# Substitutions in an antibody Fv modelled against toxin HicA

Target, toxin HicA from Actinomycetota: MTKQKAIIKALRKAAKARNMPFEQAPRKGGNHDIWLLDGKMIVIPRHKEIPELTTASIYKQAAEKLGKDWWK

Starting Fv, numbered sequentially along its heavy (H:) and light (L:) chains: VH: QVQLQESGPGLVKPSETLSLTCAVSGYSLNPGYYLGWIRQPPGKGLEWIGSIIVDAYINYNPSLKSRVTISVDTSKNQFSLKLSSVTAADTAVYYCAGSEWNSTSFDNWGQGTLVTVSS VL: QSVLTQPPSVSAAPGQKVTISCSGSSSYMGGRLVSWYQQLPGTAPKRLIYDNNKRSSGIPDRFSGSKSGTSATLGITGLQTGDEADYYCGTVDRLLVWVFGGGTKLEIK

Modelled complex:
């Protein structure tokens, strides 16, 4: 399990290092948060703790902008 | 093969509610998929009506927001449009459209269905 | 009235190239991803370009996209009579409000 806040922090740090905007779309119901990474949609479950397979999937969503294996 | 297909009445009386359904095949409507309704009055351009990101976000064209409801039924793999209090200005071809996962652009479109508002 | 401005029409001969512009305010164009759609007469729109410059699957490389500042451009080279269509740009803002351009009619003369 990985904390959602840790996932967001990793994304924000990697985006800042690459001079890319990283911003949250407004919350509007449902169980997923939407973030925009340089305009690209990143979908994150709205939970405190995220399973490891889902965490890896989130990082792969960002790989088009942040690079292959950017989280390793 | 992904396919989207609109269905619903082609004729609606003024002041009534326009109701359409889009059936999706080729993938399940899982969280994160982006789905939208777009219309095109005869001889005019495309107008976005509204979109849903499954289990996350619903948004509408501000000019239509007071009259529009979009919903998803994941058990039927369908999503729907309701537009209330219609007038002749709502006569258009109505398209449903969807994205591949992780996108907000419309990769797949239905063939469109003409809805005429007439007394 | 669209918040994304496109020329109403462009024309060129077979084999030539054209560009179609799409411009708007920074809220719609600054840092946002633009997509381009082709609508052949009597058919549904088809996505050509997404994420500013990526071609959809099956789209030939004579179609290209670019974006600079608050302006995006669709380029079409090697024009064919089958390219005669309406072309729309589109994007979404930070609040996920979607907008299409007014459309550009391409005539092949």
């Amino acid at each position: 399990m990985t904390k959602q806040k840790a996932i967001i922090k990793a994304l924000r740090k990697a985006a800042k290092a690459r001079n890319m905007p990283f911003e949250q779309a407004p919350r509007k119901g449902g169980n997923h948060d939407i973030w925009l990474l340089d305009g690209k949609m990143i979908v994150i479950p709205r939970h405190k703790e995220i399973p490891e397979l889902t965490t890896a999937s989130i990082y792969k969503q960002a790989a088009e902008k942040l690079g292959k294996d950017w989280w390793k | 093969q992904v396919q989207l297909q609109e269905s619903g009445p082609g004729l609606v009386k003024p002041s009534e509610t326009l109701s359409l359904t889009c059936a999706v095949s080729g993938y399940s409507l899982n969280p994160g998929y982006y789905l939208g309704w777009i219309r095109q009055p005869p001889g005019k351009g495309l107008e976005w009506i509204g979109s849903i990101i499954v289990d996350a976000y619903i948004n509408y064209n501000p000019s239509l927001k007071s009259r529009v409801t979009i919903s998803v039924d994941t058990s039927k793999n369908q999503f729907s449009l309701k537009l209330s209090s219609v007038t002749a200005a709502d006569t258009a071809v109505y398209y449903c459209a969807g994205s591949e996962w992780n996108s907000t652009s419309f990769d797949n479109w239905g063939q469109g269905t003409l809805v005429t508002v007439s007394s | 009235q669209s918040v994304l401005t496109q020329p109403p029409s462009v024309s060129a001969a077979p084999g030539q190239k054209v560009t179609i512009s799409c411009s708007g305010s920074s809220s719609y164009m600054g840092g946002r991803l633009v997509s381009w759609y082709q609508q052949l007469p009597g058919t549904a729109p088809k996505r050509l370009i997404y994420d500013n410059n990526k071609r959809s699957s099956g789209i030939p490389d004579r179609f290209s996209g670019s974006k600079s500042g608050t302006s995006a451009t669709l380029g079409i080279t090697g024009l064919q009579t089958g390219d005669e269509a309406d072309y729309y740009c589109g994007t979404v803002d930070r609040l996920l409000v979607w907008v299409f351009g007014g459309g550009t009619k391409l005539e092949i003369k």

All structures and binding outcomes here are computed predictions, and none has been measured in an assay.

## Trial 1: H:W101K

H:Trp101, in CDR-H3, only grazes target Gln61. The H:W101K variant shows improved predicted binding and becomes the parent, the design on which further substitutions are made.

The lysine has no stable target contact, but neighbouring H:Asn102 gains a backbone-to-backbone hydrogen bond with target Met41. Removing a bulky, little-used ring may let the loop settle against that strand.

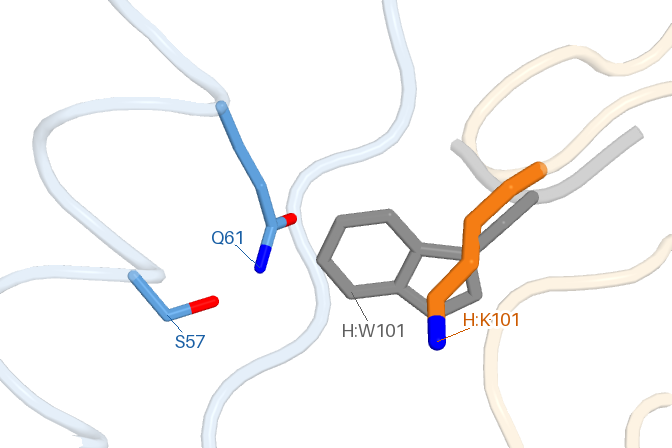
H:W101K near target Ser57 and Gln61, with the old side chain gray, the new one orange and target residues blue. Dashes in these pictures mark polar contacts in a single prediction; the text goes by what most predictions agree on, which may be fewer bonds.

## Trial 2: H:D55E, H:Y57M, L:R32S and L:R94P

In CDR-H2, H:Asp55 lies against target Gly30 and hydrogen-bonds with Asn31 and His32, while H:Tyr57 rests on target Lys28. L:Arg32 forms a salt bridge with target Glu23, and L:Arg94 skims the same region. Relative to the parent, the variant is predicted to bind far worse.

The antibody adopts a different pose, with L:Ser32 and L:Pro94 at target His47, H:Met57 on Val43 and H:Glu55 just reaching Met41. Disturbing the hydrogen-bond network and the salt bridge together plausibly unseats it, although no substitution can be singled out.

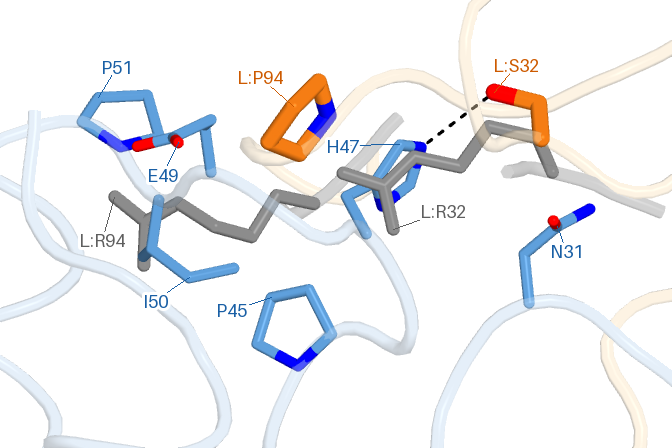
L:R94P and L:R32S near target His47 and Pro51, with the old binder superimposed on the new pose.

## Trial 3: H:I53V, L:G30E, L:L95D and L:W98F

H:Ile53 sits against target Ile34 and Met41, and L:Leu95 against target Pro26. L:Gly30 and L:Trp98 have no lasting target contact. For this binder, the combination is predicted to help binding, and all four substitutions are carried forward.

H:Val53 and L:Asp95 keep their predecessors' partners, while L:Glu30 and L:Phe98 stay off the target. H:Tyr57 gains target Ile34, and L:Leu96 loses target Ala25. The added acidic residues may suit a lysine-rich target, but the contacts do not explain the gain.

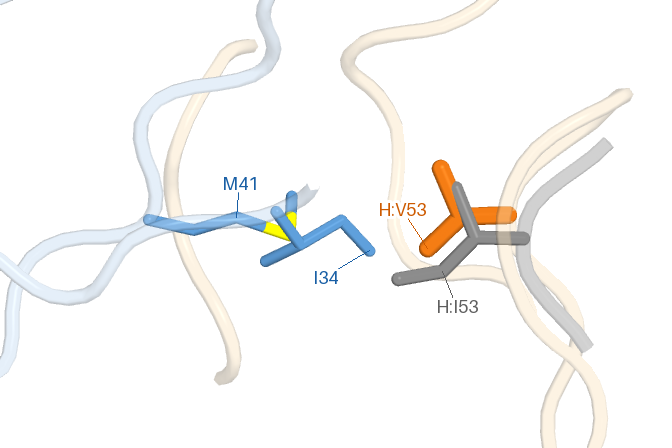
H:I53V beside target Ile34 and Met41.

## Trial 4: H:Y57G and L:G31N

H:Tyr57 contacts target Lys28 and Ile34, whereas L:Gly31, in CDR-L1, only brushes target Asp38 and Gly39. With both substitutions, the binder is predicted to hold the target more firmly, and it becomes the parent.

L:Asn31 meets target Pro21, hydrogen-bonds to Asp38 and pairs its backbone with Gly39. H:Gly57 hardly reaches the target. L:Leu96 trades target Leu36 for Ala25, and H:Asn102 loses its backbone bond to Met41. Either the new polar contacts or relief from the tyrosine's bulk could be responsible.

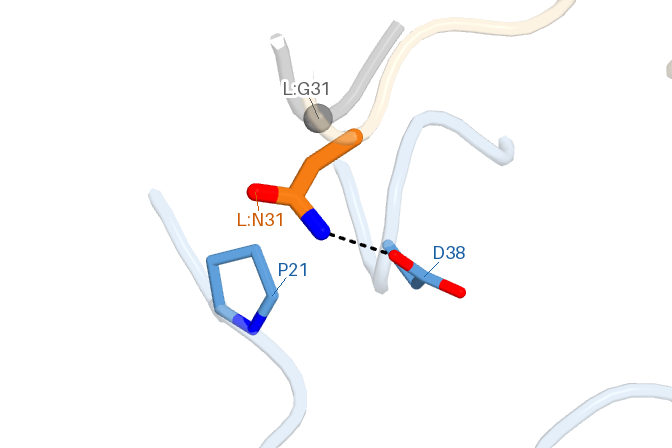
L:G31N beside target Pro21 and Asp38.

## Trial 5: L:N31G

This substitution removes the side chain that touches target Pro21 and Asp38. The L:N31G variant shows essentially unchanged predicted binding, and the parent keeps asparagine.

Glycine preserves the backbone bond to target Gly39, and L:Arg94 gains a salt bridge with target Glu23. The asparagine side chain thus appears dispensable, suggesting that H:Y57G supplies much of the preceding gain.

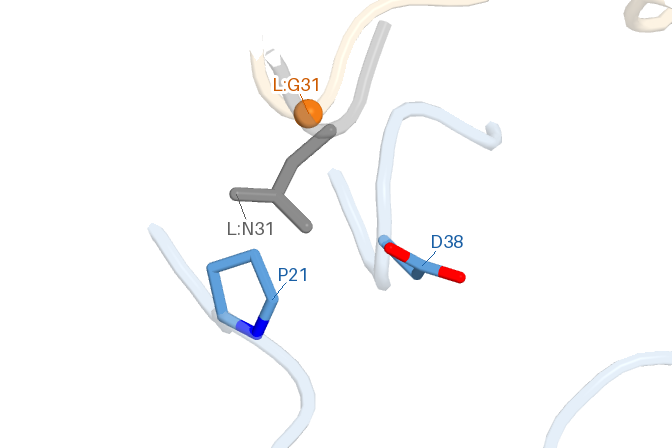
L:N31G beside target Pro21 and Asp38.

## Trial 6: H:G32F and L:L33N

H:Gly32, in CDR-H1, lightly touches target Met41 and Val43, while L:Leu33 lies over target Gly39 and Lys40. Compared with the parent, predicted binding is much worse.

H:Phe32 reaches target His32 and Val43, but H:Pro31 and H:Asp55 lose their packing against that histidine. L:Asn33 hydrogen-bonds to target Lys65 and the backbone of Asp38 and Gly39. The ring may crowd out established contacts, and the polar bonds may substitute poorly for leucine's nonpolar surface.

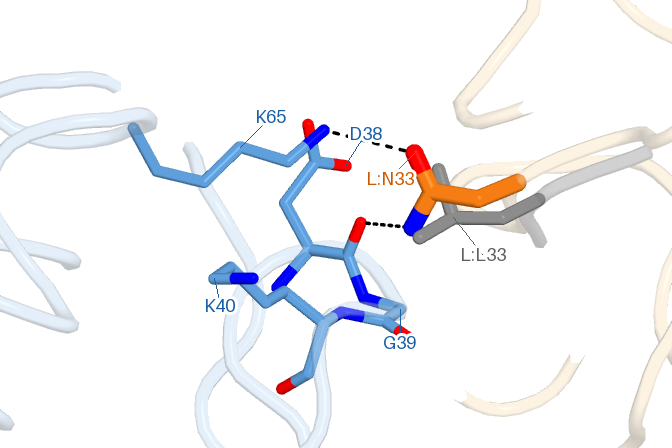
L:L33N among target Asp38, Gly39, Lys40 and Lys65.

## Trial 7: H:V53Y and H:N59S

H:Val53 contacts target Ile34 and Met41, and H:Asn59 only skirts target Lys28. For this binder, the pair is predicted to hinder binding severely.

Neither new residue engages the target steadily, and H:Asp55 loses its packing and a backbone hydrogen bond with target His32. Tyrosine is probably too large for a site that accepts valine and isoleucine, although its effect is not isolated.

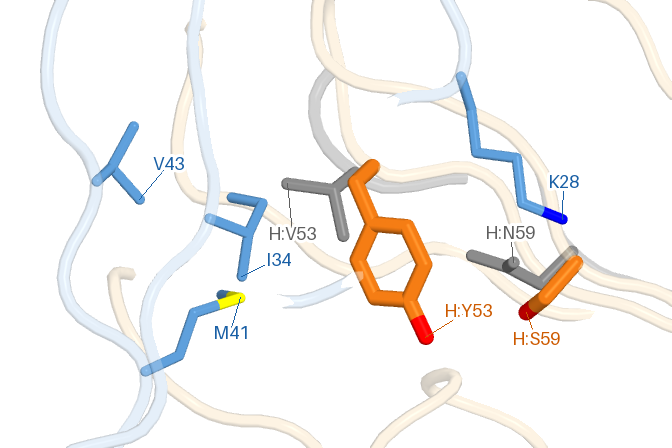
H:V53Y and H:N59S near target Lys28, Ile34, Met41 and Val43.

## Trial 8: H:P31V, H:N59T, H:N102F and L:L96I

H:Pro31 rests on target His32, H:Asn59 grazes Lys28, and H:Asn102 hydrogen-bonds to Gln61. L:Leu96, in CDR-L3, contacts target Ala25 and Ile34. With these substitutions, the binder is expected to hold the target about as firmly, and the parent stands.

H:Val31 and L:Ile96 keep the old contacts, the latter adding target Leu36, so similar nonpolar shapes seem interchangeable. H:Thr59 meets target Lys28, and H:Phe102 lies against Val43 and Gln61 with a backbone bond to Lys40. L:Asp51 loses its salt bridge to that lysine, so gains and losses may cancel.

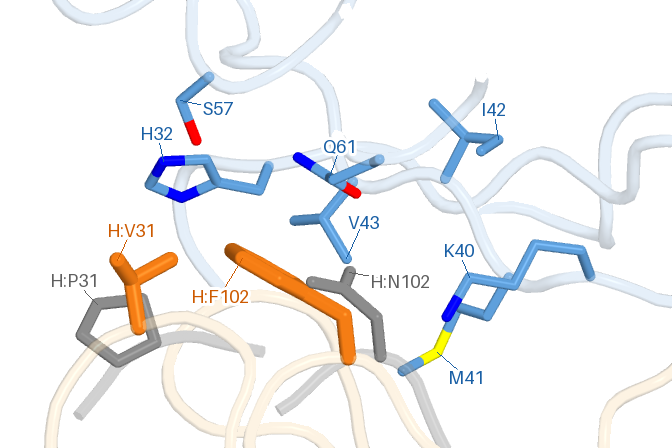
H:N102F and H:P31V near target His32, Val43 and Gln61.

## Trial 9: H:T104I and L:L33D

H:Thr104 touches target Met41, and L:Leu33 covers target Gly39 and Lys40. The variant shows reduced predicted binding and is set aside.

H:Ile104 retains the methionine contact. L:Asp33 abandons leucine's partners for a salt bridge with target Lys65, while L:Arg94 loses its bond to the Gln24 backbone and L:Asp95 leaves Pro26. An exposed charge pair may not repay the lost packing, though H:T104I could also contribute.

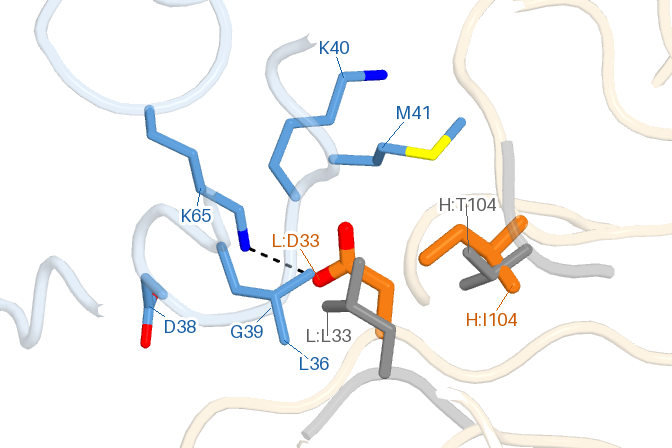
L:L33D and H:T104I near target Gly39, Lys40, Met41 and Lys65.

## Trial 10: H:P31Q, H:A56L, H:N102Y and L:L96W

H:Pro31 and H:Ala56 both contact target His32, and the alanine also touches Ile34. H:Asn102 bonds to target Gln61, and L:Leu96 meets Ala25 and Ile34. Against the parent, the variant is predicted to be far worse.

The complex cannot be modelled reliably, so no new contacts can be assigned. Every substitution adds bulk, and crowding around target His32 and Ile34 is a plausible but unconfirmed cause.

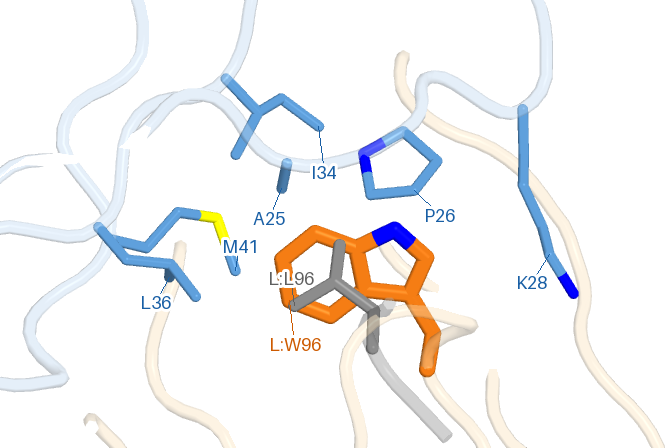
L:L96W near target Ala25, Pro26, Ile34 and Leu36.

## Trial 11: H:N102G

H:Asn102 lies against target Gln61 and hydrogen-bonds to it. For this binder, H:N102G is predicted to be roughly binding-neutral and is not adopted.

Glycine only brushes target Lys40 and Met41. The salt bridge from L:Asp51 to Lys40 disappears, and one from L:Arg94 to Glu23 appears. The Gln61 contact seems to contribute little, perhaps because water offers the amides similar bonds.

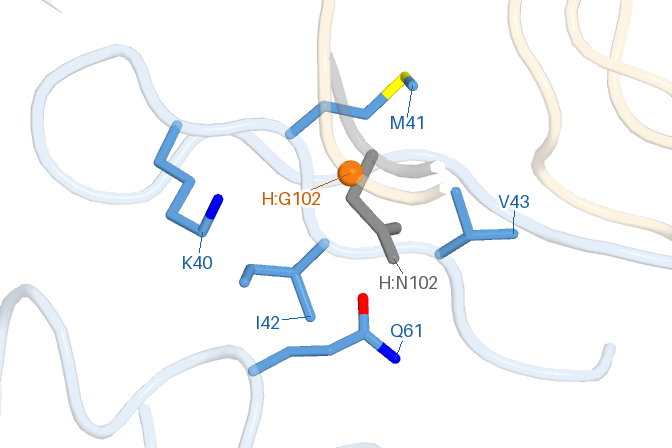
H:N102G near target Lys40, Met41 and Gln61.

## Trial 12: H:S103F

H:Ser103 makes only glancing contact with target Met41. With H:S103F, the modelled binder holds the target about as firmly, and serine stays.

Phenylalanine is just as marginal, and L:Asp51 again loses target Lys40. A larger hydrophobic group presumably offers little when it finds almost no surface to bury.

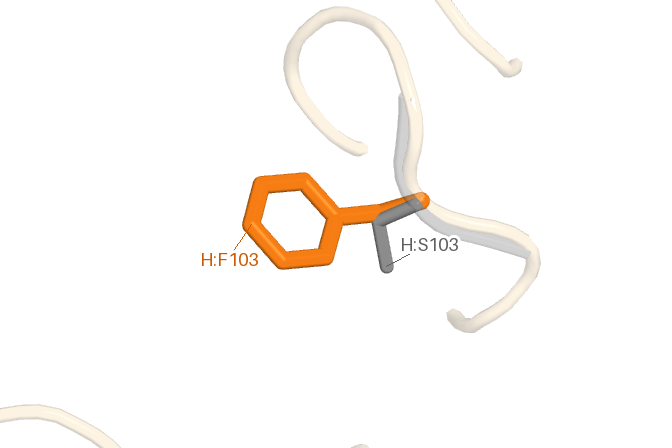
H:S103F, with no target residue close enough to be drawn.

## Trial 13: L:L33F and L:D51Y

L:Leu33 contacts target Gly39 and Lys40. L:Asp51, in CDR-L2, pairs with the same lysine but lies near the like-charged target Glu64. The variant shows weaker predicted binding than the parent.

L:Phe33 keeps leucine's partners and adds target Lys65, while L:Tyr51 replaces the salt bridge with a hydrogen bond. Other variants lose that bridge without evident cost, so two rings crowding Lys40 may be the better explanation.

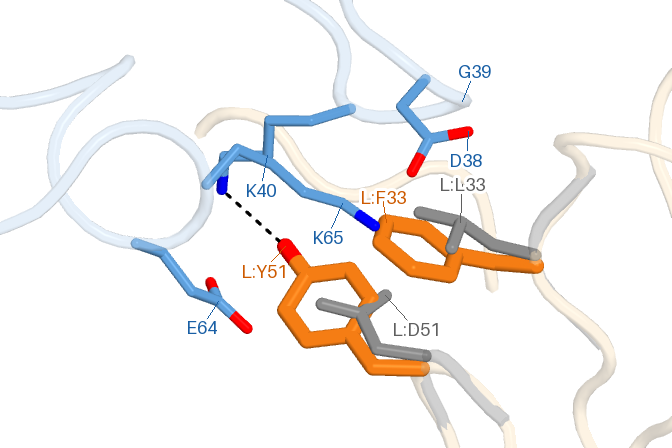
L:L33F and L:D51Y near target Gly39, Lys40, Glu64 and Lys65.

## Trial 14: H:T104I and L:L96G

H:Thr104 rests on target Met41, and L:Leu96 on target Ala25 and Ile34. In comparison with the parent, predicted binding falls sharply.

H:Ile104 again keeps its contact, but L:Gly96 has none. L:Asn31 and L:Arg94 also lose their hydrogen bonds to the target. Removing leucine probably leaves a gap and loosens the light chain's seating, although H:T104I is never tested alone.

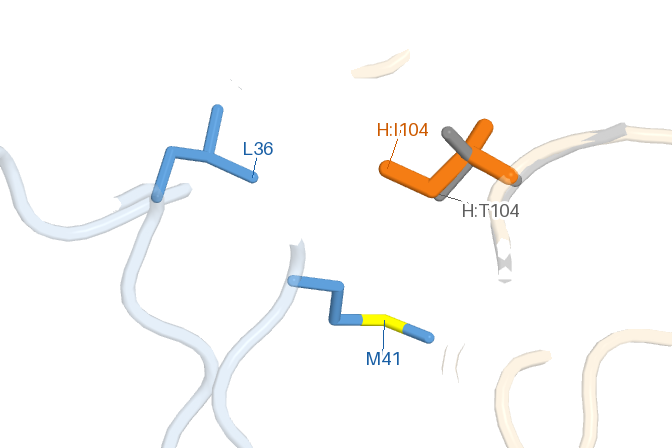
H:T104I beside target Leu36 and Met41.

## Trial 15: H:P31Y, H:G57R, H:N102G and L:L33N

H:Pro31 touches target His32, H:Gly57 skims Lys28 and Gly29, H:Asn102 bonds to Gln61, and L:Leu33 covers Gly39 and Lys40. For this binder, the set is predicted to hinder binding.

H:Tyr31 loses the histidine, and L:Asn33 bonds only to the target Asp38 backbone. H:Arg57 reaches target Pro26, Lys28 and Ile34 but approaches the like-charged Arg46. Nearby, H:Val53 loses Ile34 and H:Asp55 loses its bonds to Asn31. H:Gly102, which bonds to the Met41 backbone, is tolerated alone, so the other substitutions are likelier causes.

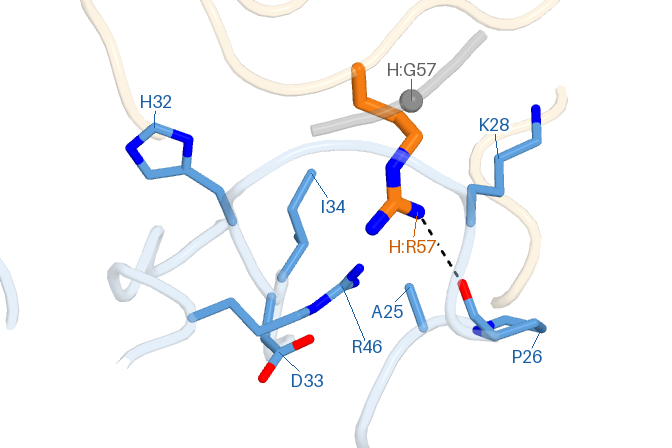
H:G57R near target Pro26, Lys28, Ile34 and Arg46.

## Trial 16: H:N102S

The parent's H:Asn102 offers its amide to target Gln61. With H:N102S, the binder is computed to hold the target about as firmly, and the parent is retained.

Serine bonds to both target Gln61 and the Met41 backbone, while the salt bridges shift as they do with glycine. The position appears permissive.

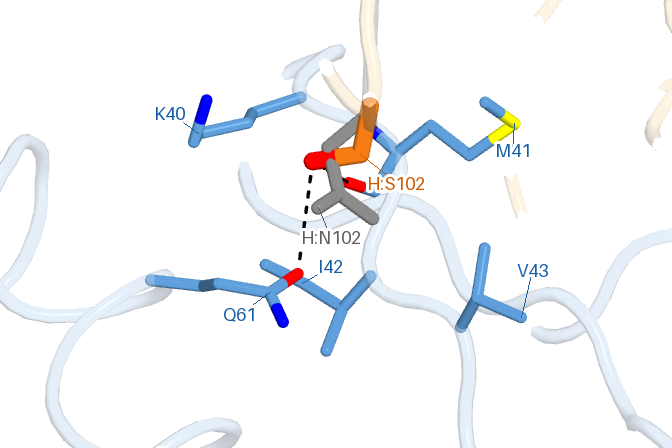
H:N102S near target Met41 and Gln61.

## Trial 17: L:L33P

L:Leu33 spans target Gly39 and Lys40. The L:L33P variant shows reduced predicted binding and is not kept.

Proline contacts only Gly39. L:Asn31 loses its bonds to target Asp38 and Gly39, and L:Asp51 switches from Lys40 to Lys65. This isolated substitution suggests that leucine's reach and backbone geometry help seat CDR-L1, consistent with the other replacements here.

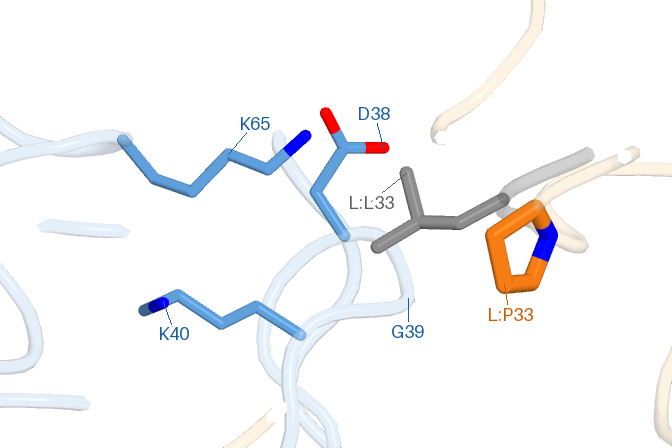
L:L33P near target Asp38, Gly39, Lys40 and Lys65.

## Trial 18: L:D95N

L:Asp95 lies against target Pro26. Relative to the parent, L:D95N is predicted to be about equivalent and is not adopted.

Asparagine keeps the contact, and L:Arg94 gains a salt bridge with target Glu23. The negative charge appears unnecessary, as expected for a residue facing proline.

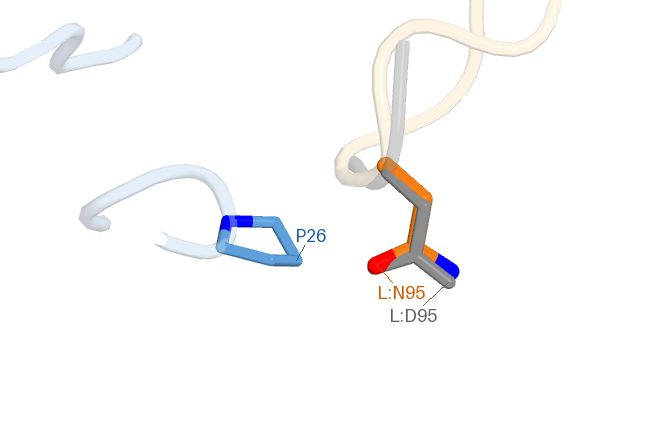
L:D95N beside target Pro26.

## The final design and what HicA wants

The best design is the parent from trial 4, carrying H:I53V, H:Y57G, H:W101K, L:G30E, L:G31N, L:L95D and L:W98F. It has a confidently modelled interface and is predicted to bind far better than the starting Fv.

Final sequence: VH: QVQLQESGPGLVKPSETLSLTCAVSGYSLNPGYYLGWIRQPPGKGLEWIGSIVVDAGINYNPSLKSRVTISVDTSKNQFSLKLSSVTAADTAVYYCAGSEKNSTSFDNWGQGTLVTVSS VL: QSVLTQPPSVSAAPGQKVTISCSGSSSYMENRLVSWYQQLPGTAPKRLIYDNNKRSSGIPDRFSGSKSGTSATLGITGLQTGDEADYYCGTVDRDLVFVFGGGTKLEIK

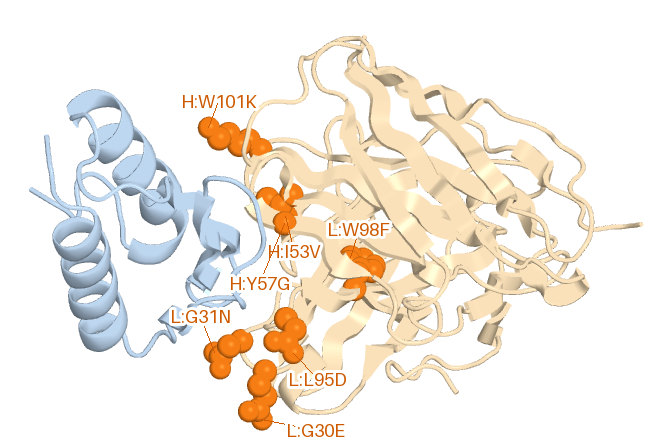
The final complex, with the target pale blue, the binder pale orange and side chains that differ from the start as orange spheres.

The predictions favor compact side chains around target His32, Ile34 and Met41: valine or isoleucine at H:53, proline or valine at H:31, alanine at H:56 and glycine at H:57. H:Asp55 supplies the hydrogen bonds to target Asn31 and His32, and H:Thr104 covers Met41. On the light chain, they favor leucine at L:33 over target Gly39 and Lys40, and leucine or isoleucine at L:96 against Ala25 and Ile34. Salt bridges from L:Arg32 to target Glu23 and from L:Lys54 to Glu64 complete the interface, although neither is tested alone. Lysine is preferred to tryptophan at H:101, while H:102, H:103, L:31 and L:95 tolerate change.

The predictions disfavor proline at L:33 and, on evidence from combined substitutions, polar or aromatic residues there, glycine at L:96 and added bulk around target His32 and Ile34. New hydrogen bonds or salt bridges do not appear to compensate for disturbing this close fit.